# Mutating a nanobody against a Streptomyces acyl carrier protein

The target is an acyl carrier protein from Streptomyces.

Target sequence: MTSHSDTRETLSRLWLNVLDGSAKEQVEDHERFFQCGGNSIGAIRLYMETEERLAVMIDSAEFLGTLAEGDFGDLVKLTNAAADAAASA

Starting nanobody, numbered sequentially rather than by an antibody scheme: QVQLVESGGGLVQAGASLRLSCAASGSTPGARFGVNGWYRQAPGKQRELVAAILLEFGIPNYADSVKGRFTISRDRAKNMVYLQMNSLKPEDTAVYYCNFNSFRGRELSESWGQGTQVTVSS

Predicted starting complex, target first:
């Protein structure tokens, strides 16, 4: 079972790695990927790494749309929902 | 394979507008995602990202230096990608390259056009 704190920590690490190594230890909920220096290649890599590392399935349009229109908190919420679904299957 | 041809460059005065076009041909069988980008390179400088668009979803992103002035867009029916450049400045002078990246699984494949010159005089 993947806890919500484990999901957040993993997603934060993947996000920071895609953005090429910030000295940051974590991502704040209000941060927006493309405003933090993210780009389209990075967005796709973040999506693929998230599915792989957390062993979840997330609709690509939903994930990438959240990166475009939402913030890190929205992404955590989406990913937690996918992890909860995978645990109950 | 994908081949890319840029057009629409030229010489303009500061404050003017230009629209660059990128015609794509060929195919990337099995690709899940595609990203078209515009890069530019001024003499003696490194090539830099200007704008990119995630083709399947139309999600754009921009370099800070061009935000609010440049707009990337796509015509799906014509397999064209455009860069609308407004309020041009002399520092926008560069060769502009169209680029295409595709993902087949985790494998990234990259194609470049030959470039089109944009010169902005003061």
């Amino acid at each position: 079972m993947t806890s919500h704190s484990d999901t957040r920590e993993t997603l934060s690490r993947l996000w920071l790695n895609v953005l090429d190594g910030s000295a940051k230890e974590q991502v704040e909920d209000h941060e927006r990927f493309f405003q933090c220096g993210g780009n389209s290649i990075g967005a796709i890599r973040l999506y693929m790494e998230t599915e792989e590392r957390l062993a979840v399935m997330i609709d690509s349009a939903e994930f990438l749309g959240t990166l475009a229109e939402g913030d890190f908190g929205d992404l955590v919420k989406l990913t937690n929902a996918a992890a909860d679904a995978a645990a109950s299957a | 394979q994908v081949q890319l041809v840029e057009s629409g460059g030229g010489l303009v005065q500061a404050g003017a507008s230009l629209r660059l076009s990128c015609a794509a041909s060929g195919s990337t069988p099995g690709a899940r995602f595609g990203v078209n980008g515009w890069y530019r390179q001024a003499p003696g400088k490194q090539r830099e990202l200007v704008a990119a668009i995630l083709l399947e979803f139309g999600i754009p992103n921009y370099a800070d230096s061009v935000k609010g002035r440049f707009t990337i867009s796509r015509d799906r029916a014509k397999n064209m990608v455009y860069l609308q450049m407004n309020s041009l400045k002399p520092e926008d002078t560069a060769v502009y390259y169209c680029n295409f990246n595709s993902f087949r699984g985790r494998e990234l494949s990259e194609s470049w056009g030959q470039g089109t010159q944009v010169t902005v005089s003061s």

All structures and binding effects here are computed, and none has been measured.

## 1. Leu54Gly

Leu54Gly is predicted to impair binding severely compared with the starting nanobody, our initial working design. In CDR2, Leu54 rests against the target's Ser40, Ile44 and Leu64. Glycine has no side chain to fill that space, which probably explains why the mutant has no reliable binding pose.

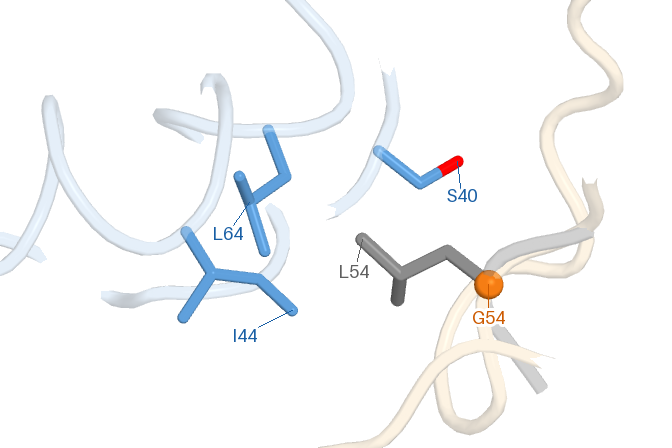
Leu54Gly overlaid on the earlier pose, with the old residue gray, the new one orange and target Ser40, Ile44 and Leu64 blue. In every panel, a dashed line is a polar contact in that particular model; some don't hold up in repeat predictions, and the text doesn't count them.

## 2. Ile59Val

Ile59Val is expected to hurt, so isoleucine stays. This CDR2 side chain reaches the target's Phe34, Leu64 and Ala68, whereas valine keeps only Ala68. Both are hydrophobic and beta-branched, so the likely problem is the reach lost with one carbon.

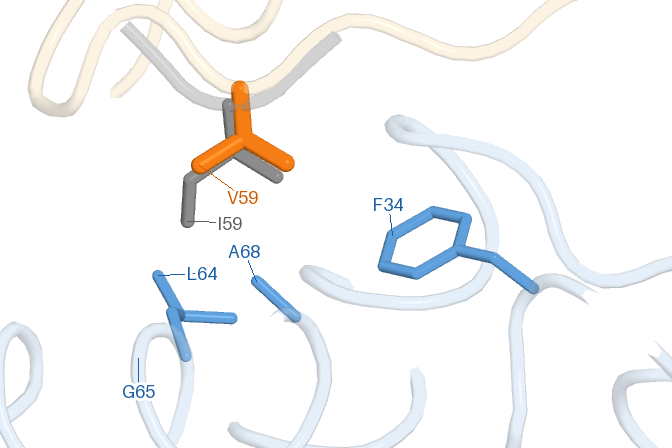
Ile59Val beside target Phe34, Leu64, Gly65 and Ala68.

## 3. Ile53Asn

The CDR2 mutation Ile53Asn is predicted to be deleterious and is dropped. Either residue only grazes the target's Ser40, so the contacts offer no explanation. Perhaps a hydrophobic side chain here supports the loop in a way a polar amide cannot.

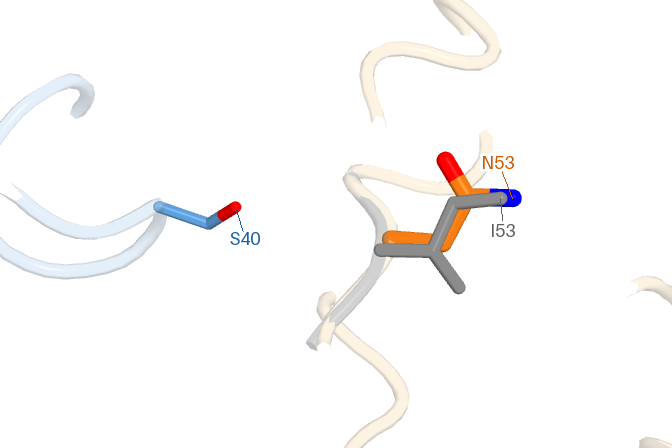
Ile53Asn near target Ser40.

## 4. Phe33Ser

Phe33Ser is expected to hurt badly. The working design keeps this CDR1 ring, which lies against the target's Ile44, Tyr47, Ser60 and Leu64. With serine, the nanobody cannot be placed confidently, plausibly because a small polar group leaves that mostly hydrophobic patch uncovered.

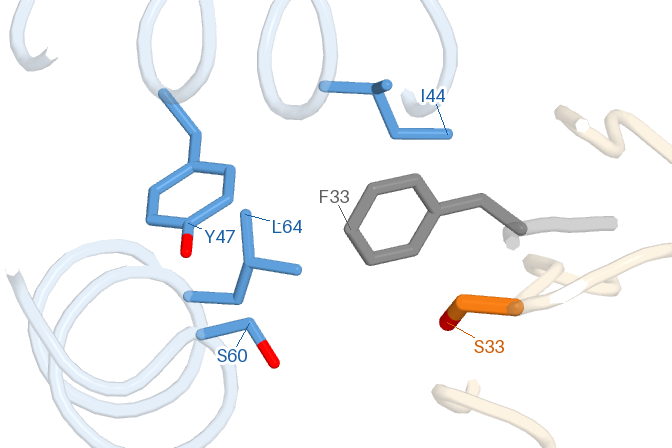
Phe33Ser with target Ile44, Tyr47, Ser60 and Leu64.

## 5. Gly105Tyr

In CDR3, Gly105Tyr is predicted to be strongly deleterious and is discarded. Gly105 only brushes the target's Met48, yet tyrosine leaves the binding pose uncertain. With so little contact to lose, the cause may be crowding or a change in loop shape.

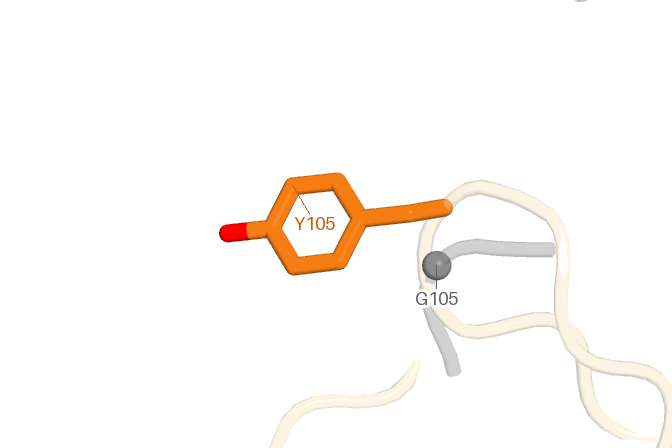
Gly105Tyr, with no target residue close enough to draw.

## 6. Gly105Glu

Gly105Glu is also predicted to impair binding sharply, so glycine remains. Its faint contact with target Met48 again gives way to an unreliable pose. Since aromatic and acidic replacements fare alike, the loop may need a backbone conformation that glycine adopts more easily.

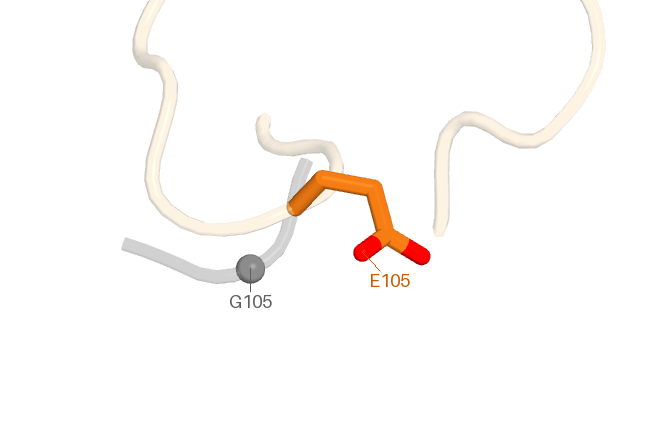
Gly105Glu overlaid on the earlier pose, with no target residue near enough to show.

## 7. Ile53Leu

Ile53Leu is predicted to be neutral, and the working design is unchanged. The marginal contact with target Ser40 fades, and the binder's neighboring Leu54 also loses touch with that serine. Tolerance of leucine but not asparagine suggests that hydrophobicity matters more here than exact shape.

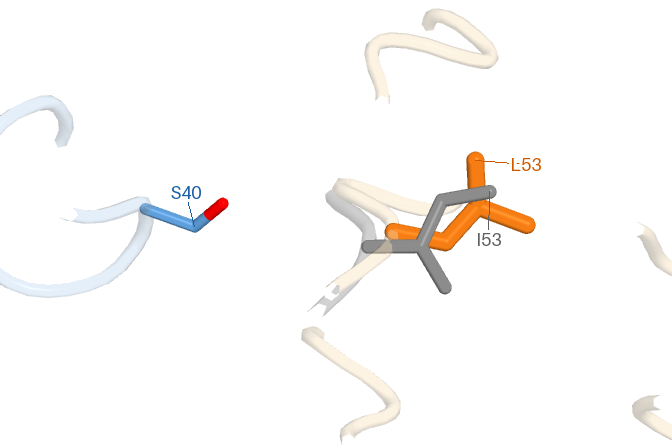
Ile53Leu near target Ser40.

## 8. Phe103Met

Phe103Met is expected to hurt a great deal and is not kept. From CDR3, Phe103 covers Ile41, Ile44, Arg45 and Met48 along a target helix, while the methionine mutant has no dependable pose. Hydrophobicity alone seems insufficient, as a flexible chain may be a poor substitute for a broad, rigid ring.

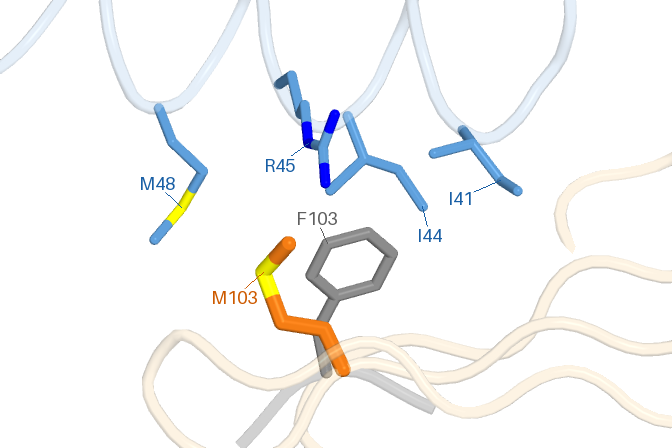
Phe103Met with target Ile41, Ile44, Arg45 and Met48.

## 9. Phe33Ala, Gly105Lys and Arg106Gln

Together, Phe33Ala, Gly105Lys and Arg106Gln are predicted to be highly deleterious, and none is retained. They remove the CDR1 ring, the CDR3 glycine and Arg106's salt bridges to target Glu49 and Glu52, leaving no trustworthy pose. Binder positions 33 and 105 already look sensitive, so this says little about glutamine at 106.

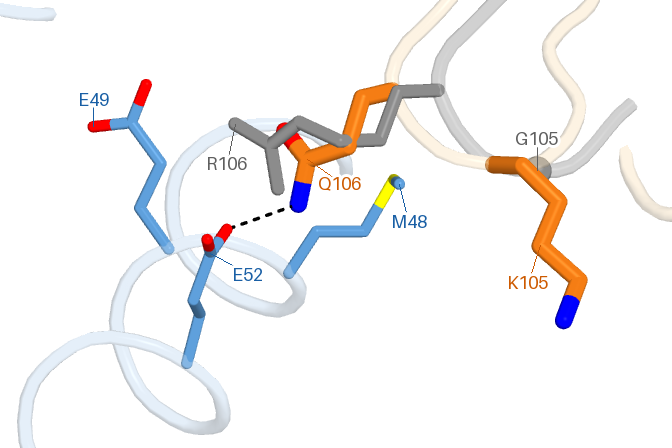
Arg106Gln and Gly105Lys with target Met48, Glu49 and Glu52.

## 10. Phe103Asp

Phe103Asp is predicted to impair binding, so phenylalanine stays. A short carboxylate is a poor chemical match for target Ile41, Ile44 and Met48, even with Arg45 nearby, and the pose again becomes uncertain. The contacts do not explain why the penalty is smaller than with methionine.

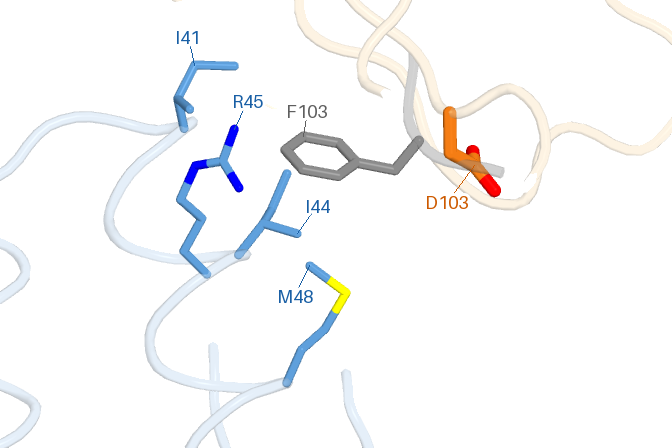
Phe103Asp overlaid on the earlier pose, beside target Ile41, Ile44, Arg45 and Met48.

## 11. Ile59Arg

Ile59Arg is expected to hurt severely and is set aside. It brings a long, charged side chain to the nonpolar patch of target Phe34, Leu64 and Ala68, and no convincing pose emerges. Taken with valine, this suggests that the site needs both suitable size and hydrophobic character.

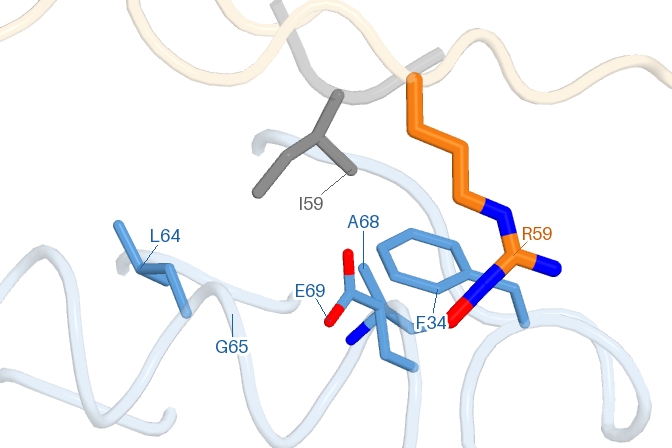
Ile59Arg with target Phe34, Leu64, Gly65, Ala68 and Glu69.

## 12. Arg106Phe

Arg106Phe is predicted to improve binding, and this mutant becomes the working design. The CDR3 arginine's salt bridges to target Glu49 and Glu52 give way to a ring lying against both residues and Met48. The binder's Phe33 also gains contact with that methionine.

Exposed salt bridges often contribute little, because water already solvates the charges well. Covering the methionine and the glutamates' nonpolar stems may simply be worth more.

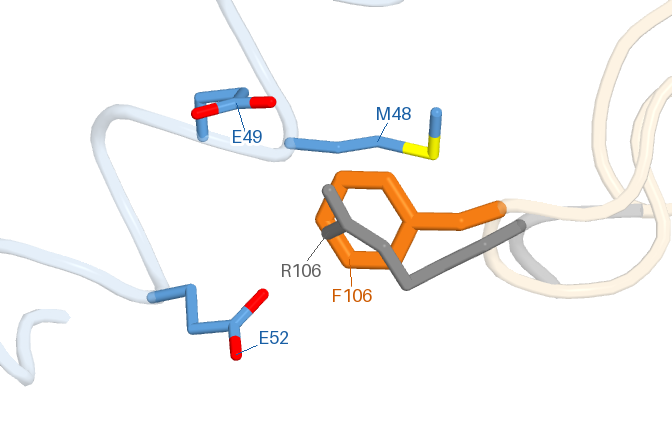
Arg106Phe beside target Met48, Glu49 and Glu52.

## 13. Ala52Gln

Ala52Gln is expected to help greatly and joins the working design. Alanine at this CDR2 position hardly reaches the target's Ser40. Glutamine fits against it and forms hydrogen bonds to both its backbone and its side chain.

The longer side chain apparently puts an amide, which can both donate and accept hydrogen bonds, at just the distance needed. That seems to outweigh a lost contact between binder Leu54 and target Leu64.

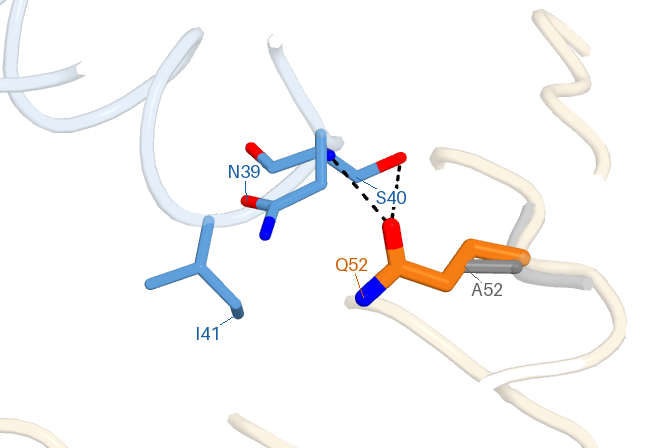
Ala52Gln with target Asn39, Ser40 and Ile41.

## 14. Gly34Lys, Leu54Met and Asn101Asp

The combination of Gly34Lys, Leu54Met and Asn101Asp is predicted to be beneficial, and all three carry forward. Binder position 34, in CDR1, makes no consistent target contact before or after. Met54 keeps target Ser40 but trades Ile44 for Leu64, while Asp101 in CDR3 sits against target Ile41 as asparagine does.

Methionine's flexibility may give a better fit, or the new charges may influence the loops. No mutant separates these effects, so the credit belongs to the set.

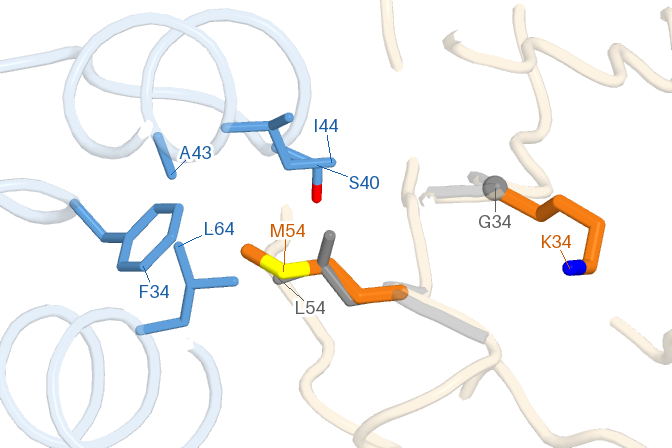
Leu54Met and Gly34Lys with target Phe34, Ser40, Ala43, Ile44 and Leu64.

## 15. Phe57Val

Phe57Val is expected to make little difference, and the working design retains phenylalanine. In CDR2, valine loses the ring's contact with target Ser60 but preserves those with Ala61 and Leu64. A smaller hydrophobic group appears sufficient here.

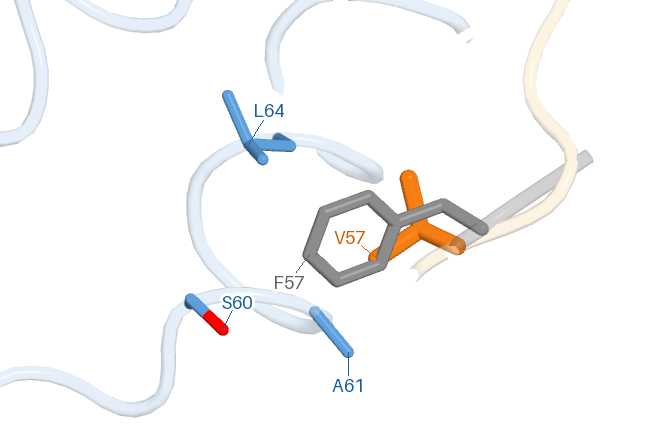
Phe57Val beside target Ser60, Ala61 and Leu64.

## 16. Arg32Leu, Phe57Ile and Phe106Tyr

Combining Arg32Leu, Phe57Ile and Phe106Tyr is predicted to impair binding, so none is adopted. In CDR1, leucine loses Arg32's hydrogen bond to target Tyr47. Ile57 touches target Ala61 and Leu64 but not Ser60, and the binder's Ile59 loses contact with Leu64.

Tyr106 preserves the ring's packing and adds hydrogen bonds to target Glu52 and the backbone of Met48. The losses may outweigh these additions, but no single mutation can be blamed.

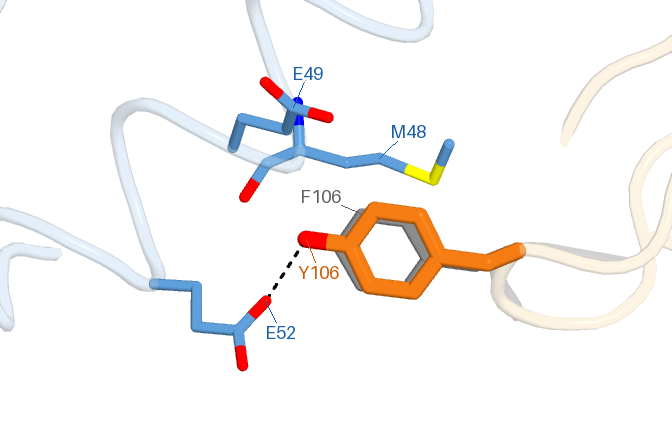
Phe106Tyr with target Met48, Glu49 and Glu52.

## The resulting design and what the predictions favor

The best design is mutant 14, which carries Gly34Lys, Ala52Gln, Leu54Met, Asn101Asp and Arg106Phe. Its interface is modelled confidently, and it is predicted to bind far better than the starting nanobody.

Final sequence: QVQLVESGGGLVQAGASLRLSCAASGSTPGARFKVNGWYRQAPGKQRELVAQIMLEFGIPNYADSVKGRFTISRDRAKNMVYLQMNSLKPEDTAVYYCNFDSFRGFELSESWGQGTQVTVSS

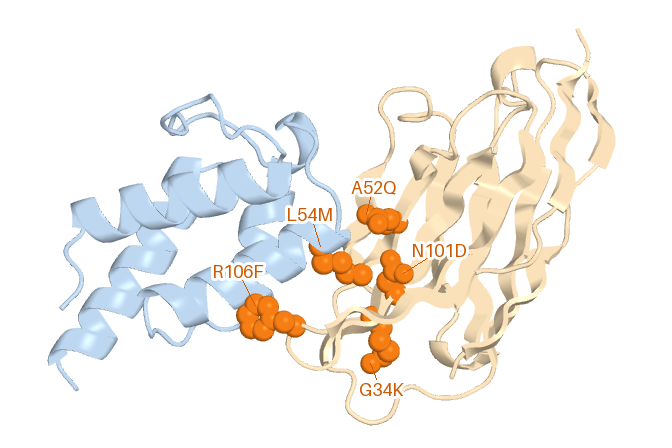
The final complex, with the target pale blue, the binder pale orange and side chains that differ from the start as orange spheres.

The predictions favor aromatic cover for the target helix bearing Ile41, Ile44 and Met48, supplied by the binder's Phe33, Phe103 and Phe106. At 106, a ring is preferred to arginine even beside two target glutamates. They also favor hydrogen bonds to target Ser40, where the binder's Gln52 joins Asn61.

Around target Leu64, the preference is for hydrophobic CDR2 side chains: isoleucine at 59, methionine or leucine at 54, and phenylalanine or valine at 57. Binder position 53 does best when hydrophobic, despite scarcely meeting the target. Arg32 in CDR1 may be worth keeping, though it is never mutated alone.

The predictions argue against removing the binder's rings at 33 and 103, stripping the side chain from 54, shortening or charging 59, making 53 polar, or putting a large side chain in place of Gly105.